The binding site on 30S ribosomal protein S6 from Nitrososphaerota poses a problem of mixed chemistry. Its helices present a patch of leucine, methionine and phenylalanine alongside acidic residues and lysines, so a binder has to cover a greasy surface while accommodating charges of both signs.

The target sequence was: MNIIFEVSTTNYDKDIEFVTNALEDLQKLCETENGFKFGKPVSRFGWTFFKLWITPNLHLKIDAEFSDMIKKAKGRKQNEKFTNFMSDFFASKECSVKLKITEED

The starting binder, a nanobody of 124 residues, was: AVQLQASGGGFVQPGGSLRLSCAASGFTSSTPDMGWFRQAPGKEREFVSYIIGFLGRTYYADSVKGRFTISRDNSKNTVYLQMNSLRAEDTATYYCAKTNFPRNYNDESYYPYWGQGTQVTVSS

All structures and effects on binding described here are a prediction model's presumably reasonable guesses, and none was measured. Residues are numbered sequentially along each chain, without an antibody numbering scheme. Each round edited the best binder so far, called the parent sequence.

## Round 1: T28S, T31I, F54W

In the binder's CDR1, T28 hydrogen-bonded to target E94 and T31 grazed target S92. In CDR2, F54 lay against target M69, F85, D88, F89 and S92. The T28S/T31I/F54W variant was predicted to engage the target far less strongly than the parent sequence did.

No reliable pose emerged. Tryptophan may have been too bulky for the space that phenylalanine filled, but its effect was not isolated.

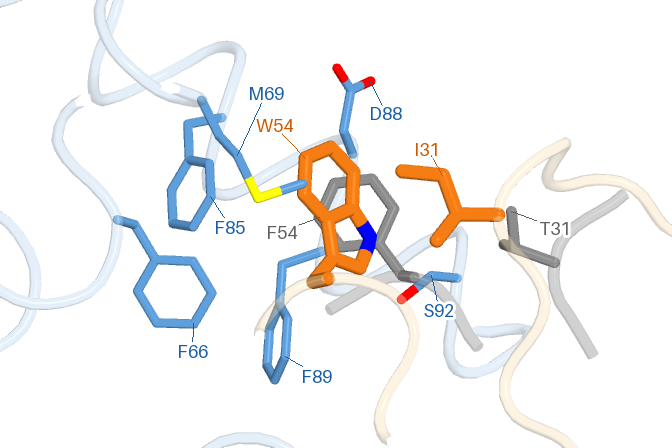
F54W and T31I are shown near target M69, F85, F89 and S92, with old side chains in gray, new ones in orange and target residues in blue. Each close-up shows one of several predicted models, with close polar atoms joined by dashes; only those that persist from model to model count as bonds in the text.

## Round 2: N100R, R103A, Y105W

In CDR3, R103 formed a salt bridge with target E17, while N100 brushed target F18 and E94, and Y105 brushed target K28. Placing N100R, R103A and Y105W in the parent sequence shifted predicted binding very unfavorably.

The variant could not be placed with confidence. Either the lost charge pair or crowding by the enlarged side chains could have contributed.

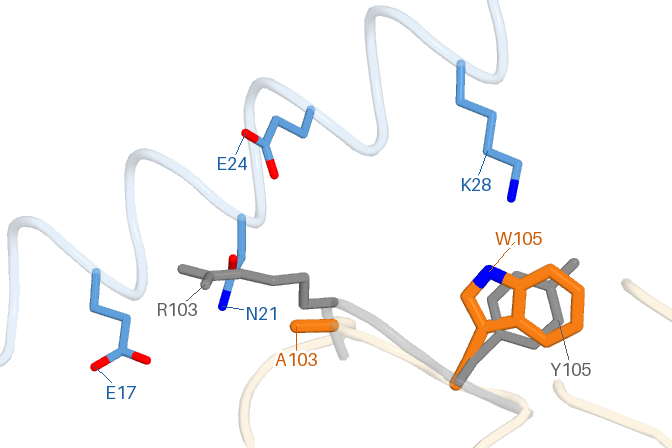
R103A and Y105W are overlaid on the parent pose beside target E17, N21, E24 and K28.

## Round 3: L55P, F101N, R103Y

Binder L55 in CDR2 sat against target F66, F85 and F89. In CDR3, F101 rested on target E17 and F18, and R103 paired with E17. Versus the parent sequence, the L55P/F101N/R103Y variant was expected to be much the weaker binder.

Its contacts were uncertain. Proline constrains the backbone and asparagine is small and polar, so both loops may have lost hydrophobic packing.

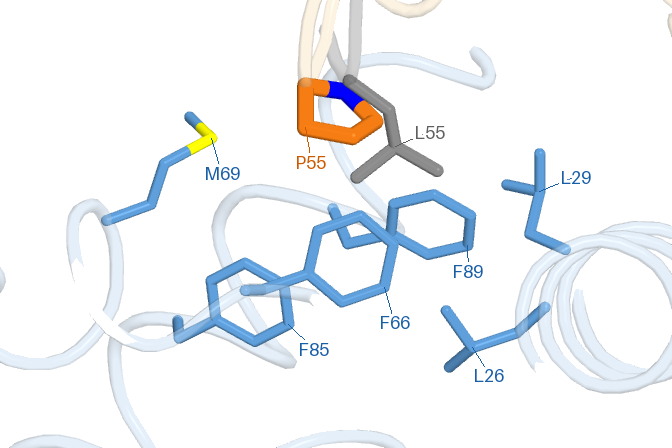
L55P is shown among target L29, F66, M69, F85 and F89.

## Round 4: D33S, F54L, Y105F

Binder D33 in CDR1 made a salt bridge with target K93, F54 covered the hydrophobic patch, and Y105 just reached target K28. Per the model, D33S, F54L and Y105F together probably lowered affinity sharply.

No dependable complex was obtained. Serine lacks the charge to pair with lysine, and leucine offers less surface than a phenyl ring, making either a plausible cause.

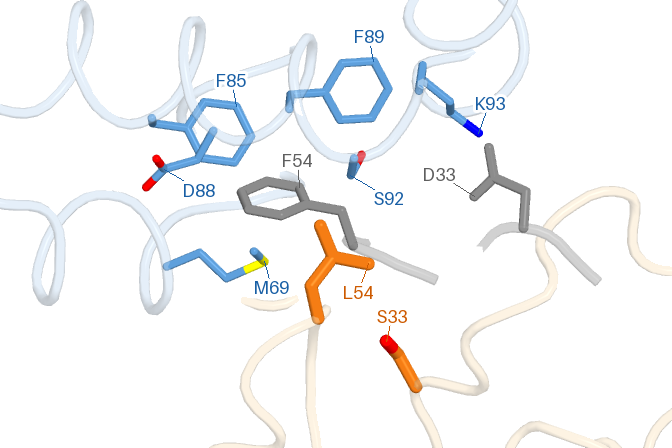
F54L and D33S appear with target M69, F85, F89, S92 and K93.

## Round 5: D33L, Y59L

D33L replaced the acidic partner of target K93, and Y59L replaced a CDR2 tyrosine that skimmed target L29. The change hurt predicted binding badly.

The pose was again unresolved. Leucine cannot balance a lysine's charge, which suggested a need for an acid at binder position 33, although Y59L might also have mattered.

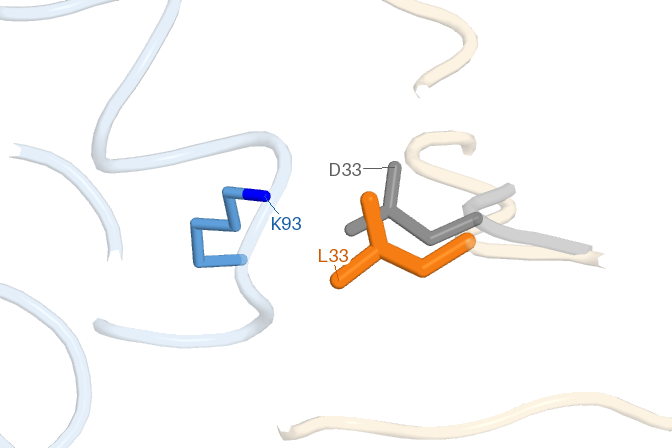
D33L is overlaid on the parent pose next to target K93.

## Round 6: L55G, R103Y

L55G removed the side chain lying against target F66, F85 and F89, while R103Y removed the charge paired with target E17. In the model, this variant engaged the target far less strongly than the parent sequence did.

Its position on the target remained uncertain. Glycine would be expected to leave the aromatic cluster uncovered and loosen CDR2.

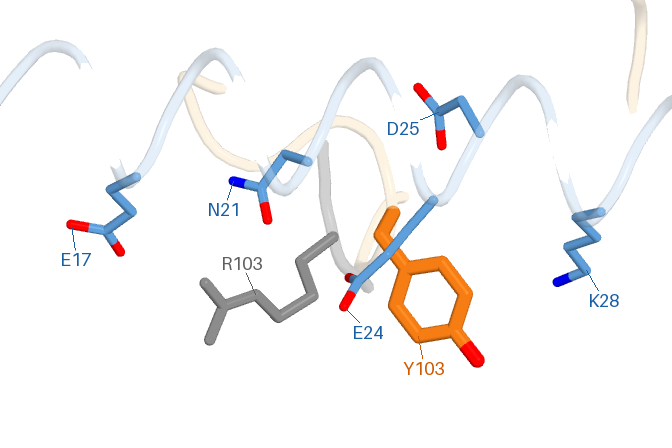
R103Y is overlaid on the parent pose near target E17, N21, E24, D25 and K28.

## Round 7: R57D, P102A, R103L

Binder R57 in CDR2 touched target L29 and F66 and held target E65 through a salt bridge and a hydrogen bond to its backbone. In CDR3, P102 grazed target D25 and K93, and R103 paired with target E17. Introducing R57D, P102A and R103L shifted computed binding strongly for the worse.

No trustworthy pose resulted. An aspartate facing target E65 could have turned attraction into repulsion, though the edits were not tested separately.

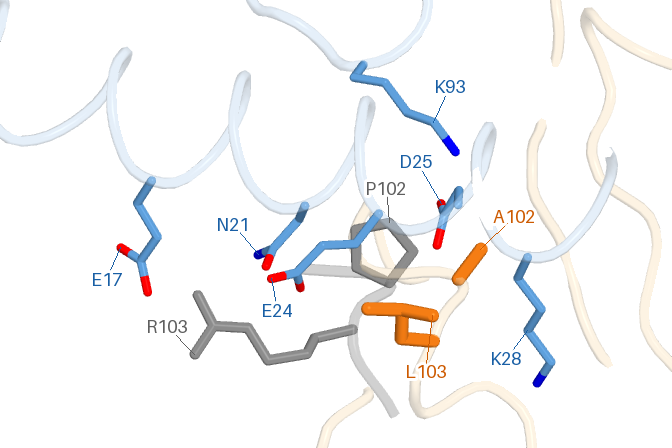
R103L and P102A are shown with target E17, E24, D25, K28 and K93.

## Round 8: L55P, F101N

L55P and F101N returned without R103Y, replacing the leucine on the target's aromatic cluster and the phenylalanine on target E17 and F18. Versus the parent sequence, the variant was predicted to be a far weaker binder.

It too lacked a credible pose. Keeping binder R103 did not rescue the pair, and the starting design remained the parent sequence.

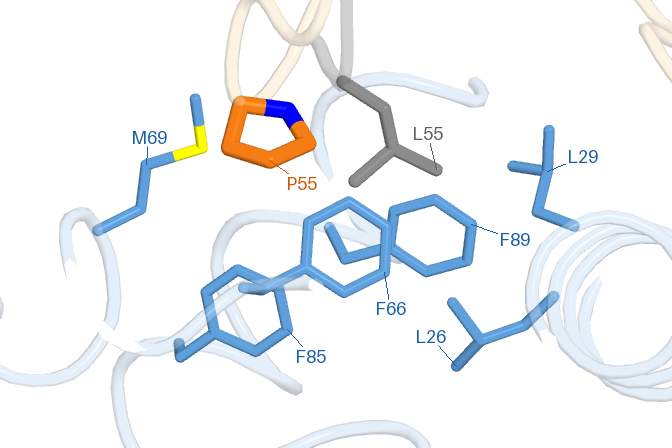
L55P appears beside target L26, L29, F66, F85 and F89.

## Round 9: L55F, P102Y

L55F enlarged the residue on target F66, F85 and F89, and P102Y replaced a proline that scarcely met target D25 and K93. Per the model, the pair probably boosted affinity, and both edits were carried forward.

Binder F55 kept the aromatic contacts and also reached target L26, L29 and M69. Binder Y102 lay along target D25, K28 and L29, with its backbone hydrogen-bonded to D25. Elsewhere, binder I52 gained contact with target L29, and binder N100 and F101 with target K93, while R57 and F101 gave up some earlier contacts. Fuller coverage of the patch and the backbone NH that proline lacked are both plausible explanations.

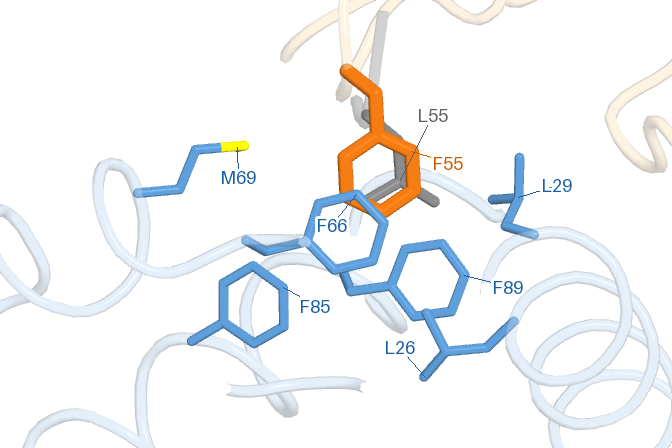
L55F is shown among target L26, L29, F66, M69, F85 and F89.

## Round 10: S29M, R57K

In the new parent sequence, binder S29 rested on target S92, and R57 packed and paired with target E65. The S29M/R57K change hurt predicted binding and was dropped.

Binder M29 found no stable contact, whereas K57 kept the salt bridge and touched target L29. With the charge pair preserved, the loss may have come from methionine fitting poorly where a small serine had sat.

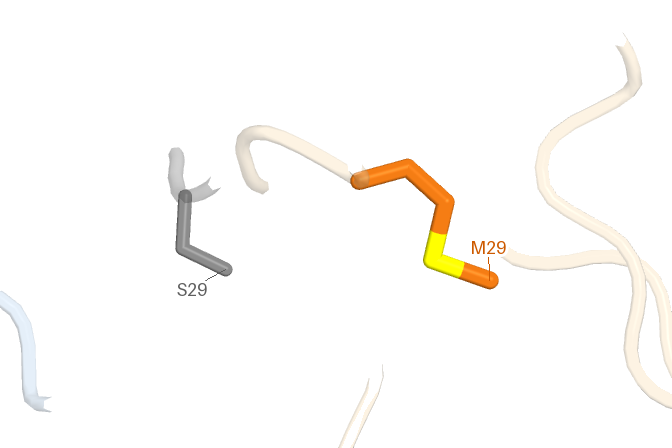
S29M is shown with the old binder overlaid on the new pose and no target residue near enough to draw.

## Round 11: R57F, Y102V

R57F removed the charge facing target E65, and Y102V shortened the residue spanning target D25, K28 and L29. The variant was computed to engage the target less strongly than the parent sequence did.

Binder F57 settled against target L29 and F66, while V102 reached only target D25. The added hydrophobic contact apparently did not repay the loss of the salt bridge and the tyrosine's reach.

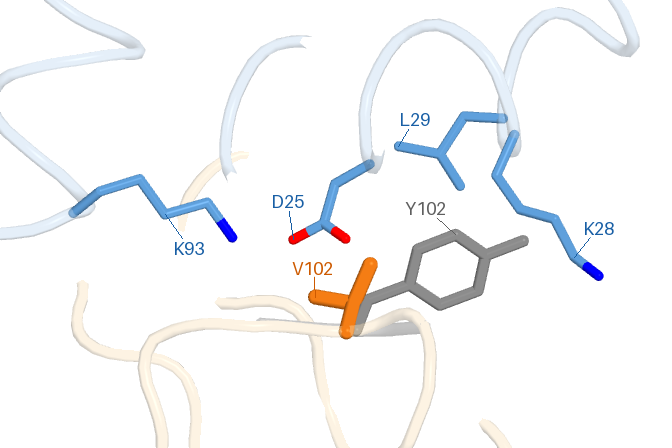
Y102V appears with target D25, K28, L29 and K93.

## Round 12: I52L, F101R, R103S

Binder I52 in CDR2 touched target L29, and F101 touched target F18, N21 and K93. Binder R103 now stretched across target N21, E24, D25 and K28, forming a salt bridge with D25. Placed in the parent sequence, I52L, F101R and R103S shifted predicted binding favorably, and all were kept.

Binder L52 still met target L29, while R101 lay on target N21 and formed a salt bridge with E24. Binder S103 hydrogen-bonded through its backbone to target D25 and K28, and through its hydroxyl to D25. In effect, the arginine had moved along CDR3, an arrangement that may suit this acidic helix better, though no single edit could be credited.

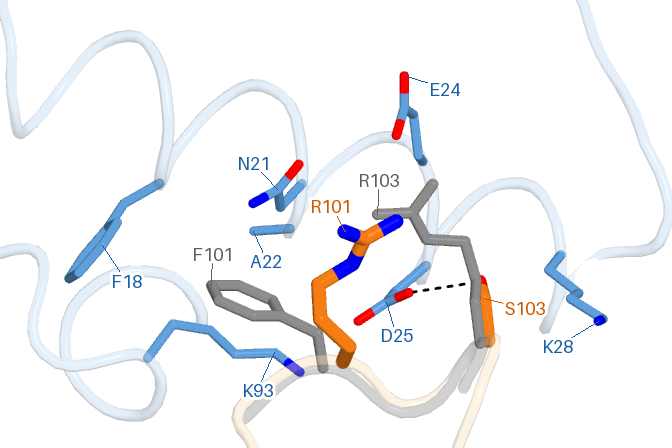
R103S and F101R are shown beside target F18, N21, E24, D25 and K28.

## Round 13: D33G, R101I

D33G and R101I removed the binder's salt bridge partners for target K93 and E24, respectively. Versus the parent sequence, the variant was modelled as much the weaker binder.

No convincing pose was found. Charge pairs may help fix the binder's orientation, and neither glycine nor isoleucine can supply one.

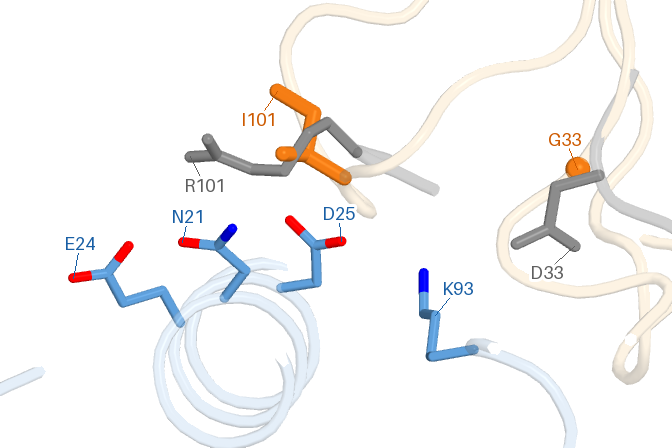
R101I and D33G are overlaid on the parent pose near target N21, E24, D25 and K93.

## Round 14: F55R, Y59F

Binder F55 nestled among target L29, F66, M69, F85 and F89, while Y59 only brushed L29. Per the model, F55R with Y59F probably lowered affinity greatly.

Binder R55 formed a salt bridge with target D68 and a hydrogen bond to the backbone of target E65, but of the patch it retained only F66. Binder F59 made no lasting contact. The new polar bonds seemed a poor exchange for buried hydrophobic surface.

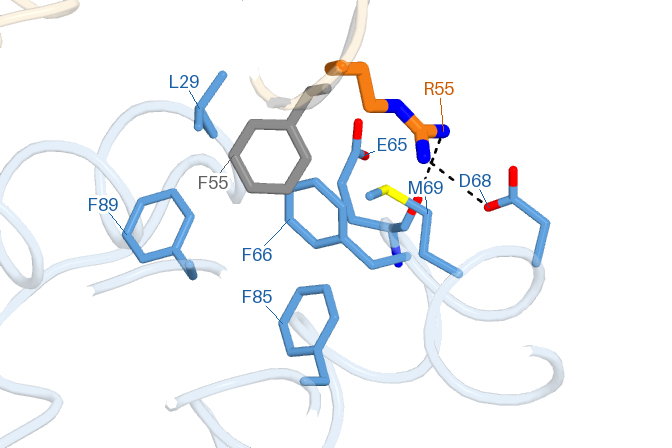
F55R appears with target E65, F66, D68, M69, F85 and F89.

## Round 15: T28N, S29D, F54L

Binder T28 and S29 hydrogen-bonded to target E94, S29 also touched target S92, and F54 covered target M69, F85, D88, F89 and S92. The T28N/S29D/F54L change hurt computed binding severely.

Binder N28 and D29 lost the bonds to target E94, although N100 gained one, and L54 no longer reached target F85 or D88. Thinner packing, a looser CDR1 and an acid placed near target E94 could each have contributed.

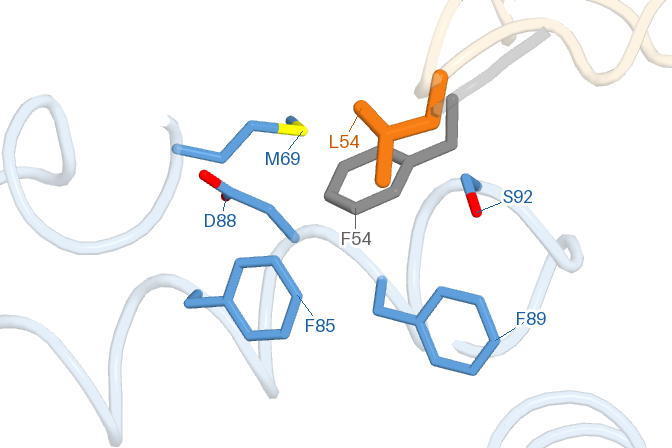
F54L is shown against target M69, F85, D88, F89 and S92.

## Round 16: D33Q, R101A, S103G

Binder D33 and R101 paired with target K93 and E24, and S103 hydrogen-bonded to target D25 and K28. The D33Q/R101A/S103G variant was predicted to engage the target far less strongly than the parent sequence did.

Its contacts could not be assigned reliably. As in round 13, removing both charges was a likely cause, perhaps compounded by the loss of the serine hydroxyl.

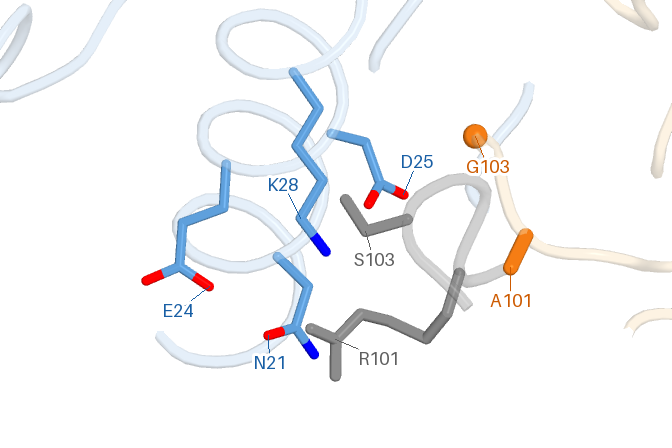
R101A and S103G appear beside target N21, E24, D25 and K28.

## Round 17: R101Y, S103R

R101Y replaced the arginine on target N21 and E24, and S103R replaced the serine bonded to target D25 and K28. In the parent sequence, these edits shifted modelled binding unfavorably.

Binder Y101 touched only target N21, while R103 formed salt bridges with target E24 and D25 and also reached N21 and K28. These contacts looked favorable and did not readily explain the decline.

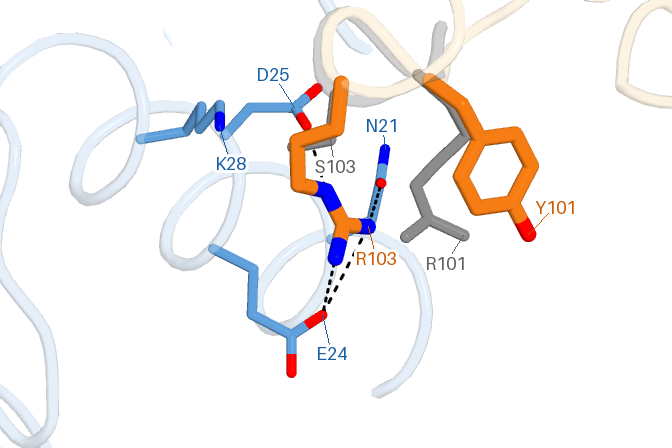
S103R and R101Y are shown with target N21, E24, D25 and K28.

## Round 18: F55P, R101Y, S103R

The same edits facing target E24 and D25 were joined by F55P, which replaced the ring seated in the hydrophobic patch. Versus the parent sequence, this variant was predicted to be a far weaker binder.

Binder Y101 and R103 behaved much as before, but P55 touched only target F66 and M69. Since F55P alone separated this variant from the previous one, the steeper decline pointed to that edit, probably through lost packing or a constrained loop.

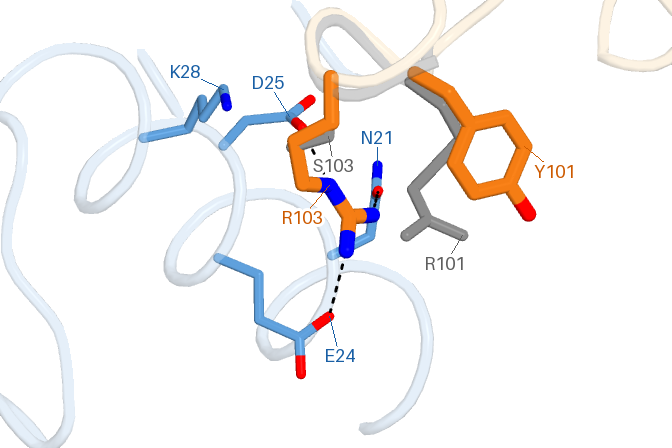
S103R and R101Y appear near target N21, E24, D25 and K28.

## Round 19: F27L, D33E

In CDR1, binder F27 leaned on target E94, and D33 paired with target K93. Per the model, F27L with D33E probably boosted affinity, and both edits were kept.

Binder L27 only grazed target E94. Binder E33 preserved the salt bridge and also packed against target K93, despite approaching the like-charged target D25, and binder S29 gained a hydrogen bond to the backbone of target S92. The longer acid may have fitted the lysine better, although F27L could share the credit.

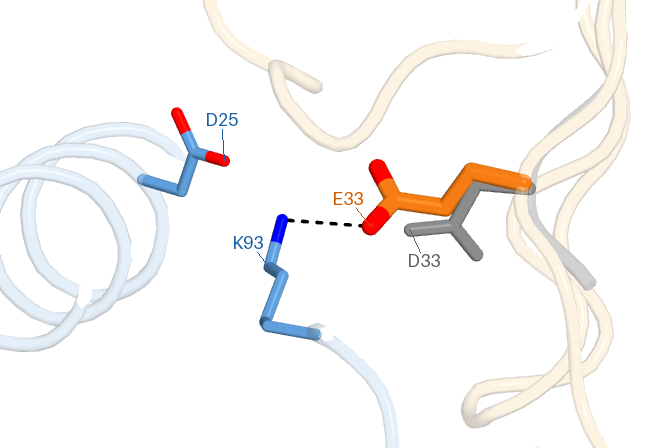
D33E is shown with target D25 and K93.

## The resulting design and its lessons

The best design came from round 19 and carried F27L, D33E, I52L, L55F, F101R, P102Y and R103S. It was predicted to bind far better than the start, with a confidently modelled interface.

Its sequence was: AVQLQASGGGFVQPGGSLRLSCAASGLTSSTPEMGWFRQAPGKEREFVSYILGFFGRTYYADSVKGRFTISRDNSKNTVYLQMNSLRAEDTATYYCAKTNRYSNYNDESYYPYWGQGTQVTVSS

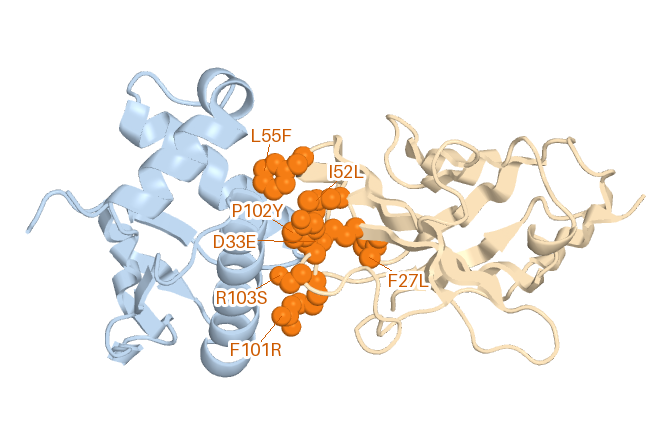
The final complex is shown with the target in pale blue, the binder in pale orange and side chains that differ from the start as orange spheres.

Because edits came in groups, most preferences at single positions remain inferences. The predictions favor phenylalanines at binder positions 54 and 55, covering target L29, F66, M69, F85 and F89, with L52 and Y102 also meeting target L29. Around this core they favor complementary charges: an acid at binder position 33 for target K93, and arginines at 57 and 101 for target E65 and E24. Small hydroxyl residues complete the rim, with binder T28 and S29 at target E94 and binder S103 at target D25 and K28.

The predictions argue against leucine or tryptophan at binder position 54, against proline, glycine or arginine at 55, and against stripping the charge from 33, 57 or 101. Above all, they favor keeping the hydrophobic cover and the surrounding charge pairs together, since variants that traded one for the other fared worse.